# Fitting a minibinder to a basic face of a deaminase domain

The site on this CMP/dCMP-type deaminase domain-containing protein posed a mixed chemical problem. Its helices and neighboring strand exposed a small nonpolar patch among many lysines and arginines, whose flexible, charged side chains are costly to pull out of water.

Target sequence: MPNQKFMRMAVKKALAGMKKGGGPFGACIVNEEGRVVACEGNSVVKGHSPVRHAEINAIEKACRKRKNHLLKNCTIYSTTEPCPMCFGAIHWAGIGKIVYGTEIKDAKKAGLRELCISAERMKRMGKSRVKIMGGFLKEEAKTIFEEWRRLKGRVNY

Starting minibinder, 91 residues: MLDAIARAARRELGLDVEVIPLEDPPDSDGPPRIAMMPRDGLPLDFIPLDPVRMSRAELRERLRTLVAQAGGSGADADAIRRVIDALRALQ

All structures and binding outcomes here were computed, and none was measured experimentally. Each candidate was made from the incumbent, the best design up to that point, and compared with it. Residues belong to the binder unless marked as the target's.

## 1. M37F + L42S + D45E

M37F + L42S + D45E was predicted to diminish binding greatly, leaving no reliable pose. M37 had lain against target R8, M9 and K12, L42 had grazed target K19, and D45 had paired with target K20. A rigid ring may fit poorly where methionine can bend.

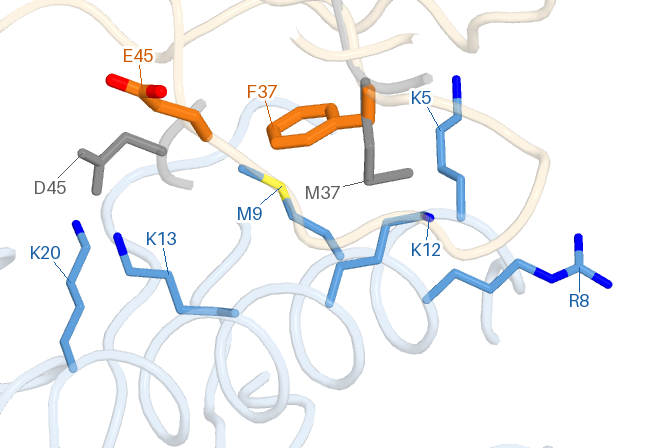
M37F and D45E on the earlier pose near target K5, R8, M9, K12 and K20, with old side chains gray, new ones orange and target residues blue. Dashes in these pictures mark polar contacts in a single prediction; the text follows the consensus of the predictions, so the two can differ.

## 2. M37Y + L42S + R53N

With M37Y + L42S + R53N, predicted affinity decreased sharply, and the binder's placement became uncertain. R53 had made no steady contact, so suspicion fell again on an aromatic ring at strand position 37 or the small, polar serine at loop position 42.

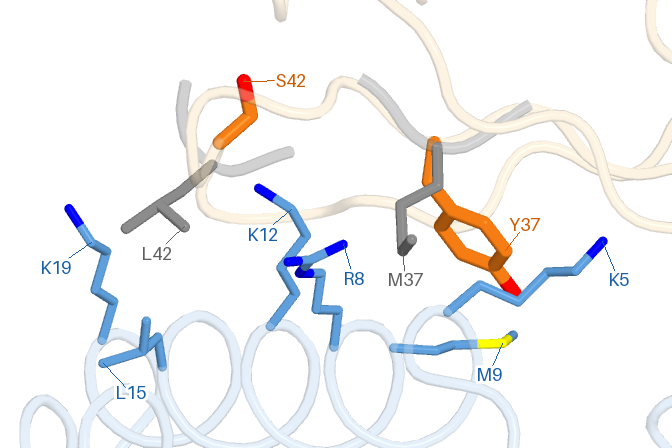
M37Y and L42S on the earlier pose, near target M9, K12, L15 and K19.

## 3. P21V + D45E + F46G

P21V + D45E + F46G was expected to reduce affinity, and no dependable complex emerged. P21 had rested on target R35 and shared a backbone hydrogen bond with target V36, while F46 had covered target M9. Glycine probably removed useful nonpolar packing.

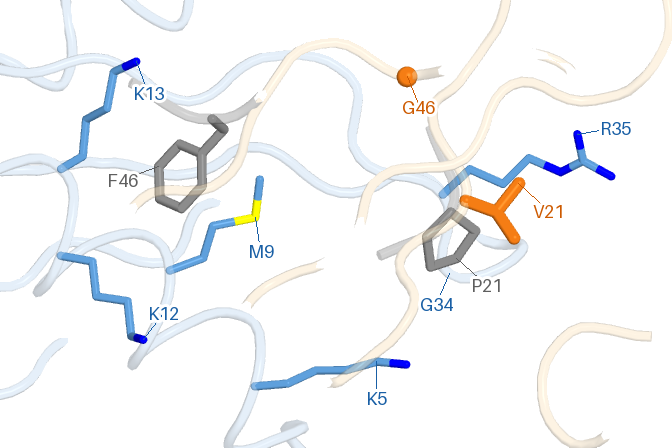
P21V and F46G near target M9, K12, K13 and R35.

## 4. I20R + D27Y + L42V

I20R + D27Y + L42V was predicted to destabilize the complex severely, leaving its geometry unresolved. D27 and L42 had made little or no contact, but I20, on the first strand, had nestled against target K5, M9 and V36. A positive charge likely suited this greasy, lysine-flanked spot poorly.

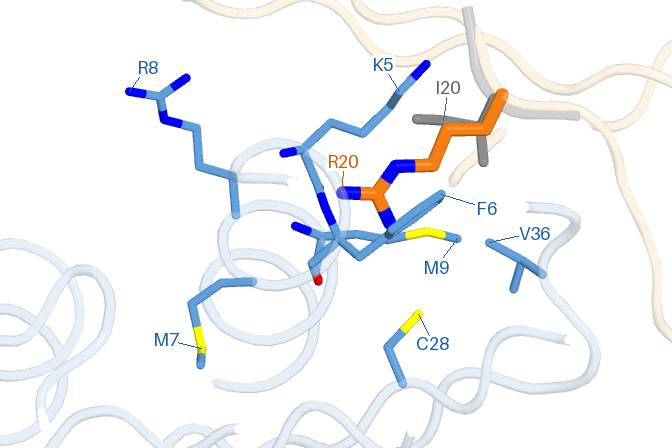
I20R on the earlier pose, among target K5, F6, M9 and V36.

## 5. E23D + I34V + L42S

Predicted binding was much reduced by E23D + I34V + L42S, with no trustworthy pose. E23 had hydrogen-bonded to target N31 and the target V36 backbone and formed a salt bridge with target R66. Aspartate may be too short to span that site, although the recurring L42S was also suspect.

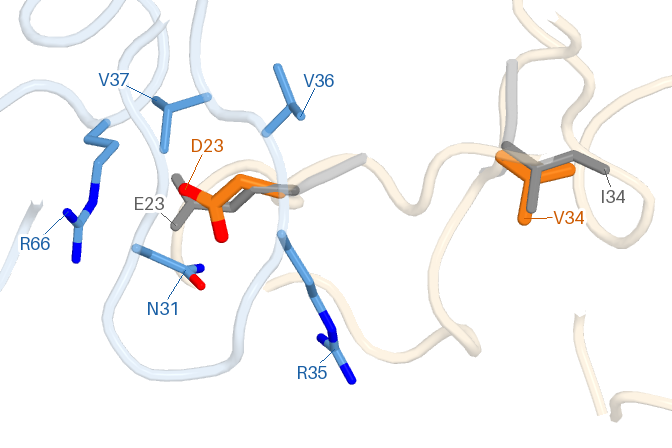
E23D and I34V with target N31, V36, V37 and R66.

## 6. L22Y + D40E

L22Y + D40E was predicted to boost binding and became the incumbent. Y22 kept leucine's contact with target V36 and added a backbone hydrogen bond to target R35, which P32 no longer touched. Position 40 stayed off the interface, making tyrosine the likelier contributor.

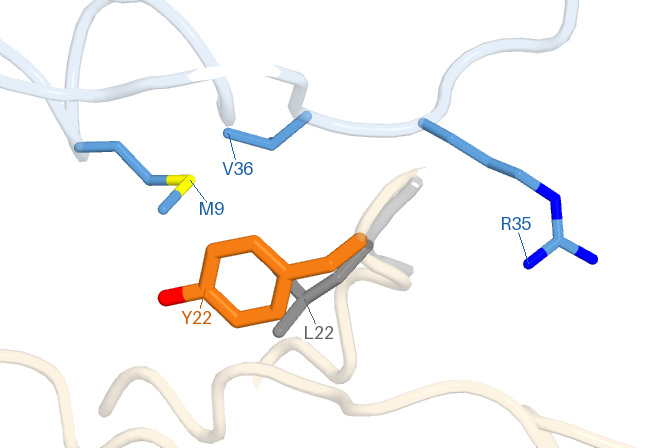
L22Y beside target M9, R35 and V36.

## 7. P38V + L42H

Predicted affinity decreased with P38V + L42H, and the binder could not be placed reliably. P38 had brushed target K12, and L42 had by then settled against target L15. Losing proline's rigidity or leucine's hydrophobic contact could have been responsible.

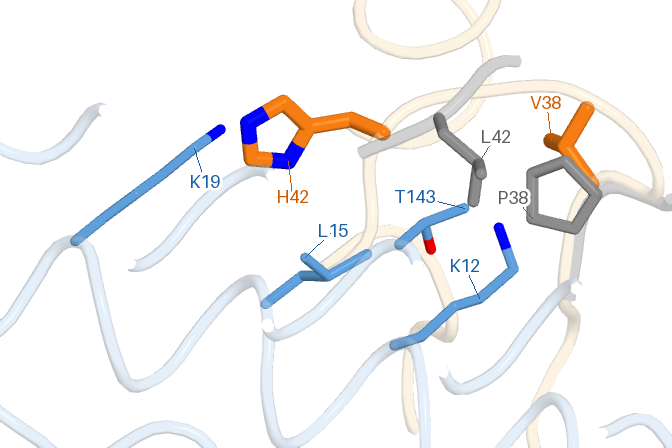
P38V and L42H on the earlier pose, near target K12, L15, K19 and T143.

## 8. P25D + P43L + G72A

P25D + P43L + G72A was expected to enhance affinity greatly and was carried forward. Where P43 had touched target K19, L43 met target L15 and E147, and L42 gained contact with target E140. D25 only skimmed target K65, and A72 made no steady contact. Removing prolines may have let the loops settle better.

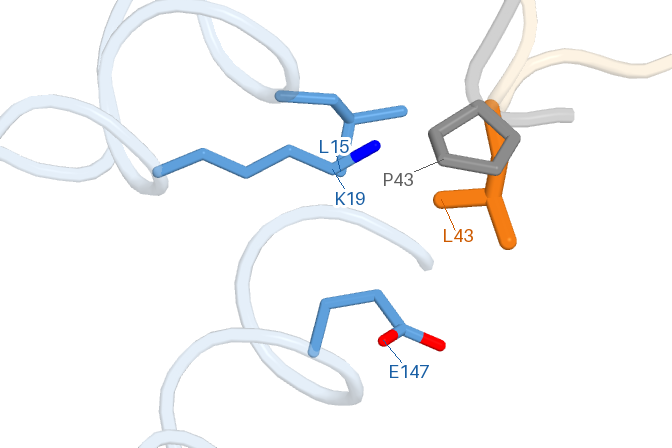
P43L with target L15, K19 and E147.

## 9. Y22L + D24P

Y22L + D24P was predicted to diminish binding sharply. L22 still touched target V36, but target R35 lost both its backbone hydrogen bond with Y22 and its salt bridge with D24. Proline may also have distorted the loop beside E23.

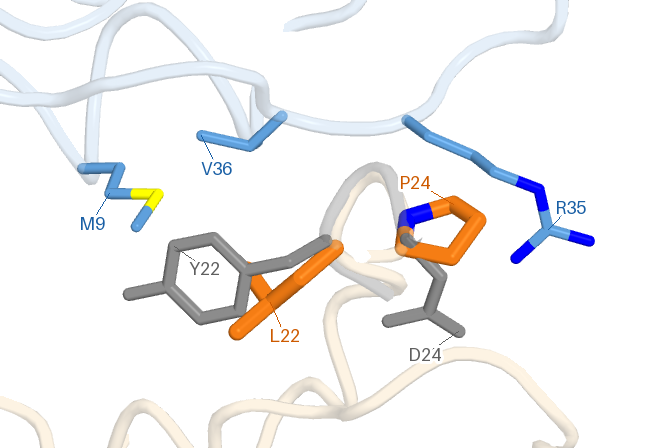
Y22L and D24P near target M9, R35 and V36.

## 10. Y22L + I34V + V52A

Predicted binding was reduced with Y22L + I34V + V52A. The hydrogen bond to target R35 vanished again, and F46 parted from target K12. Positions 34 and 52 lay off the interface, which suggested, without isolating it, a preference for tyrosine over leucine at 22.

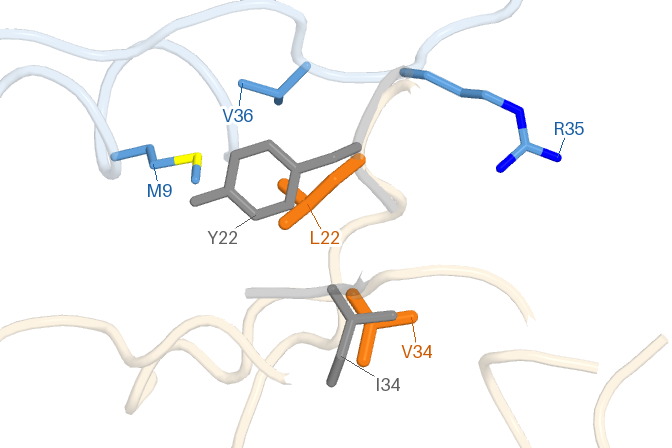
Y22L and I34V with target M9, R35 and V36.

## 11. D25P + L43D + L44D

For D25P + L43D + L44D, predicted affinity decreased steeply. D44 formed salt bridges with target K13 and K20, but L44's backbone hydrogen bond to target K12 disappeared, as did packing by L42 and L43. The new charge pairs apparently could not make up for the rearranged loop.

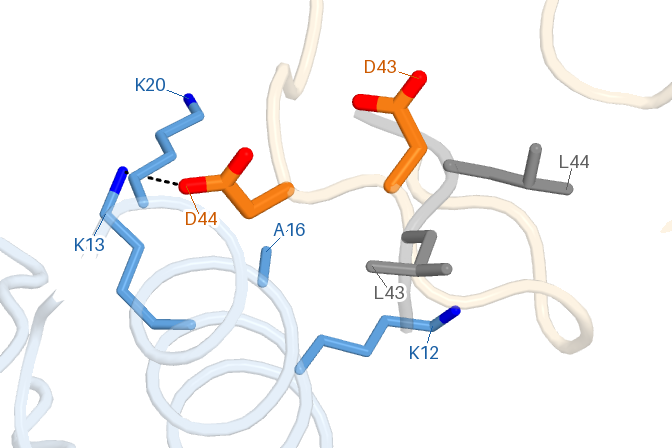
L43D and L44D near target K12, K13, A16 and K20, with the old binder laid onto the new pose.

## 12. L43G + D45E + P48E

L43G + D45E + P48E was predicted to stabilize the complex and became the incumbent. G43 gave up most of leucine's packing, E45 stayed against target A16, and E48 had no steady partner. The contacts did not explain the gain, though loop freedom or extra negative charge near a basic surface might.

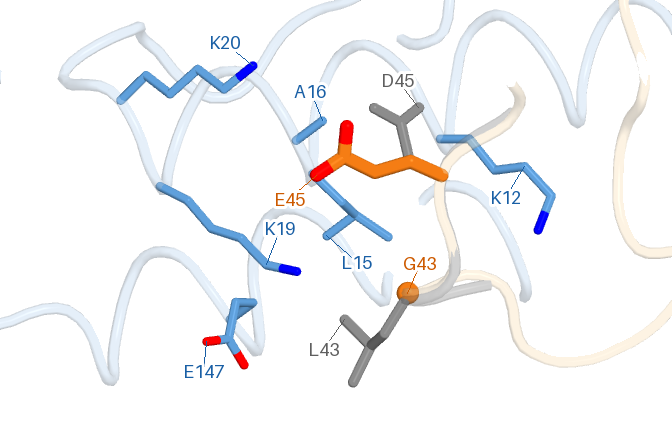
L43G and D45E near target L15, A16, K19, K20 and E147.

## 13. Y22W + R33N

Y22W + R33N was expected to reduce affinity. Yet W22 extended its packing from target V36 to target V37 and A38 and made a backbone hydrogen bond to target R35, while N33 removed a positive charge near target K65. These seemingly favorable changes left the result unexplained.

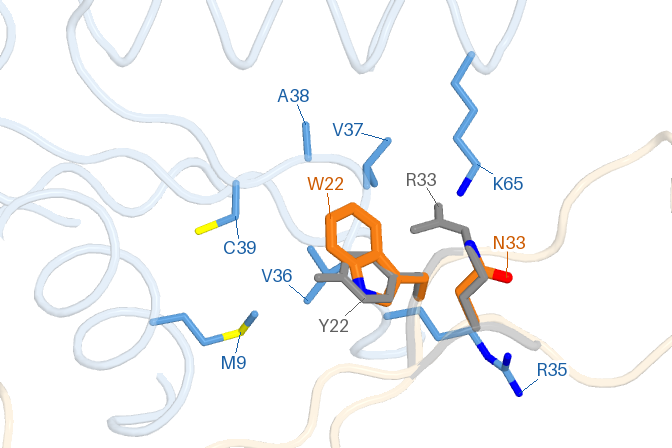
Y22W and R33N with target R35, V36, V37, A38 and K65.

## 14. D24E + D27S

Predicted binding was essentially unchanged by D24E + D27S, and the incumbent stayed. Salt bridges from D24 to target R35 and from D27 to target K67 were both lost. Such loop pairings probably contributed little, since water competes well for exposed charges.

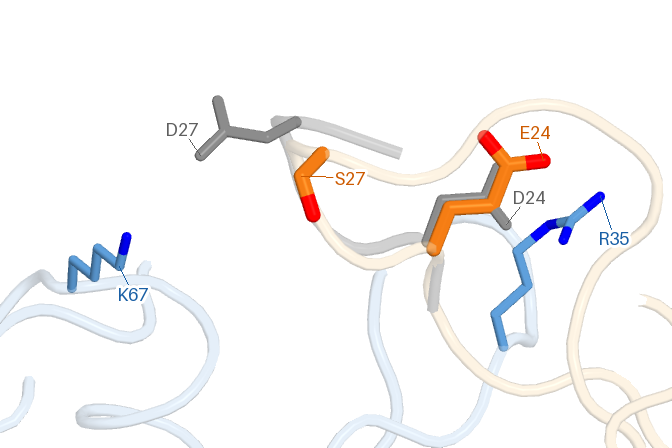
D24E and D27S beside target R35 and K67.

## 15. E18M + E23Q + L44F

E18M + E23Q + L44F was predicted to destabilize the complex greatly. The binder adopted a different pose, with M18 on target L15 and E147, Q23 on target E140, and F44 on target K19 and K20. Neutral glutamine could not keep the salt bridge to target R66, which may have released an anchor.

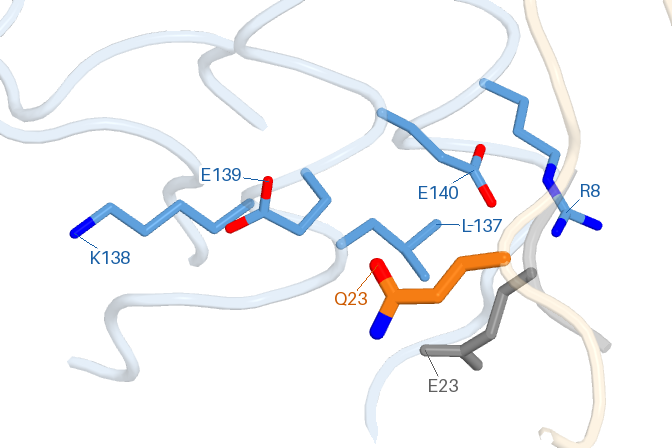
E23Q near target R8, K138 and E140, with the old binder laid onto the new pose.

## 16. V19F + L44P + A70E

V19F + L44P + A70E brought a large decrease in predicted affinity. Positions 19 and 70 made no steady contact, but P44 lost the backbone hydrogen bond to target K12, and L42 left target V11. Proline plausibly bent this loop out of register.

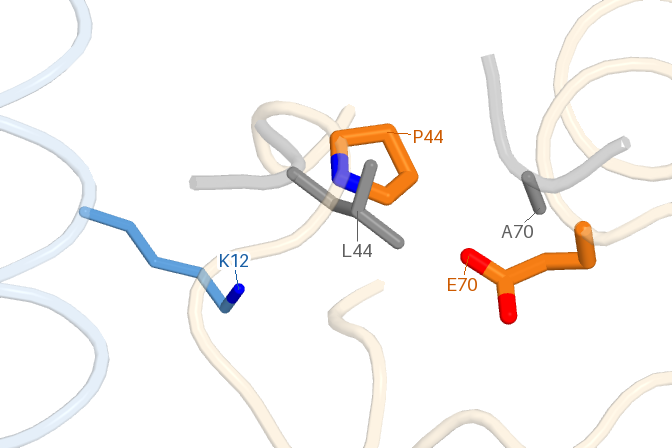
L44P and A70E with target K12.

## 17. E23L + M37I + P38I

E23L + M37I + P38I was expected to reduce affinity severely and gave no credible pose. Leucine could not reproduce E23's polar links to target N31 and R66. The isoleucines replaced residues that had both engaged target K12, so damage in either region was plausible.

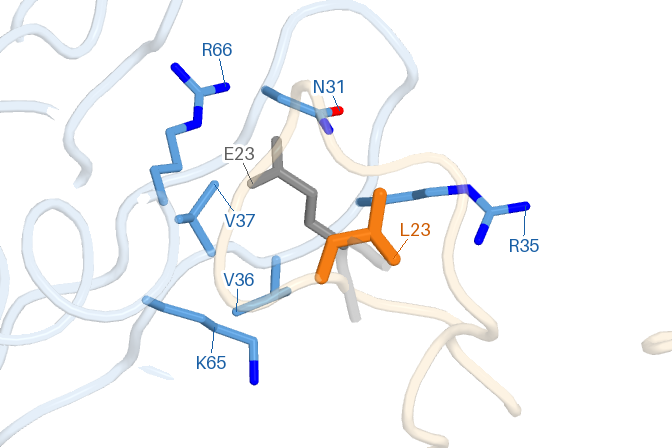
E23L on the earlier pose, near target N31, V36, V37 and R66.

## 18. M37I + E45Y

Predicted binding was greatly reduced by M37I + E45Y. I37 retained target M9 and K12 but no longer reached target K5 and R8. Although Y45 gained a hydrogen bond to target K19, those from E23 to target N31 and G41 to target K12 disappeared. Shorter, branched isoleucine may have shifted how the binder sat.

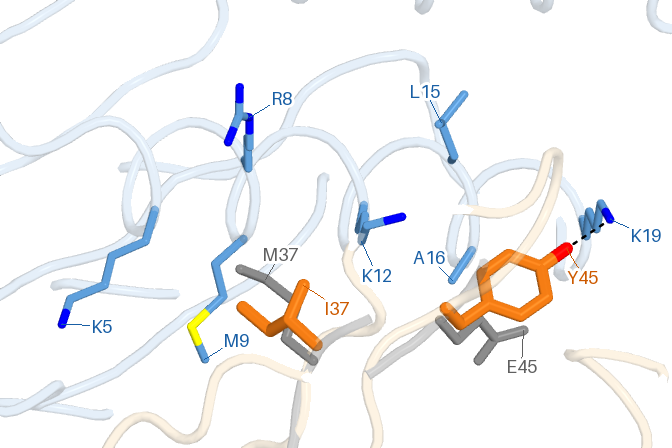
M37I and E45Y with target K5, R8, M9, K12, A16 and K19.

## What the predictions favored

Candidate 12 was the best design, with predicted binding far better than at the start. Relative to the starting sequence, it carried L22Y + P25D + D40E + P43G + D45E + P48E + G72A.

Final sequence: MLDAIARAARRELGLDVEVIPYEDDPDSDGPPRIAMMPREGLGLEFIELDPVRMSRAELRERLRTLVAQAGASGADADAIRRVIDALRALQ

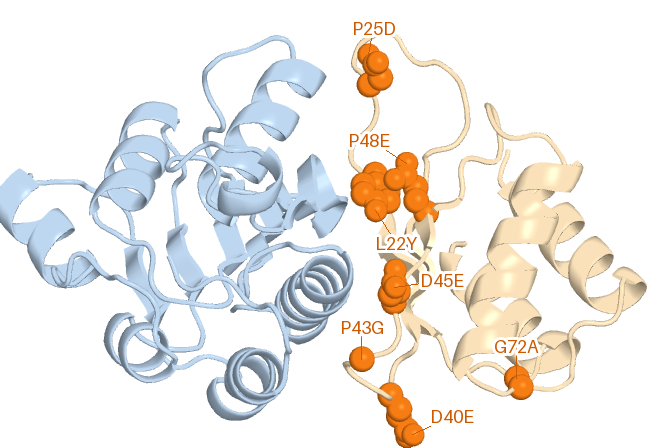
The final complex, with the target pale blue, the binder pale orange and side chains that differ from the start as orange spheres.

Because mutations always came in groups, single-position preferences remained inferences. Along the target's strand, the predictions favored backbone pairing of P21 and E23 with target V36, tyrosine at 22, and glutamate's length and charge at 23 to reach target N31 and R66. Around target M9, they favored nonpolar I20, flexible M37 and aromatic F46. Nearby, they favored leucine at 42, a pliable glycine at 43, and backbone hydrogen bonds from P38, G41 and L44 to target K12.

The predictions disfavored candidates with rings or branching at 37, arginine at 20, a shorter or neutral residue at 23, polar residues at 42, or proline at 24 or 44. Peripheral acids were often compatible with this basic surface, but extra salt bridges appeared to matter less than preserving nonpolar packing and backbone hydrogen bonds.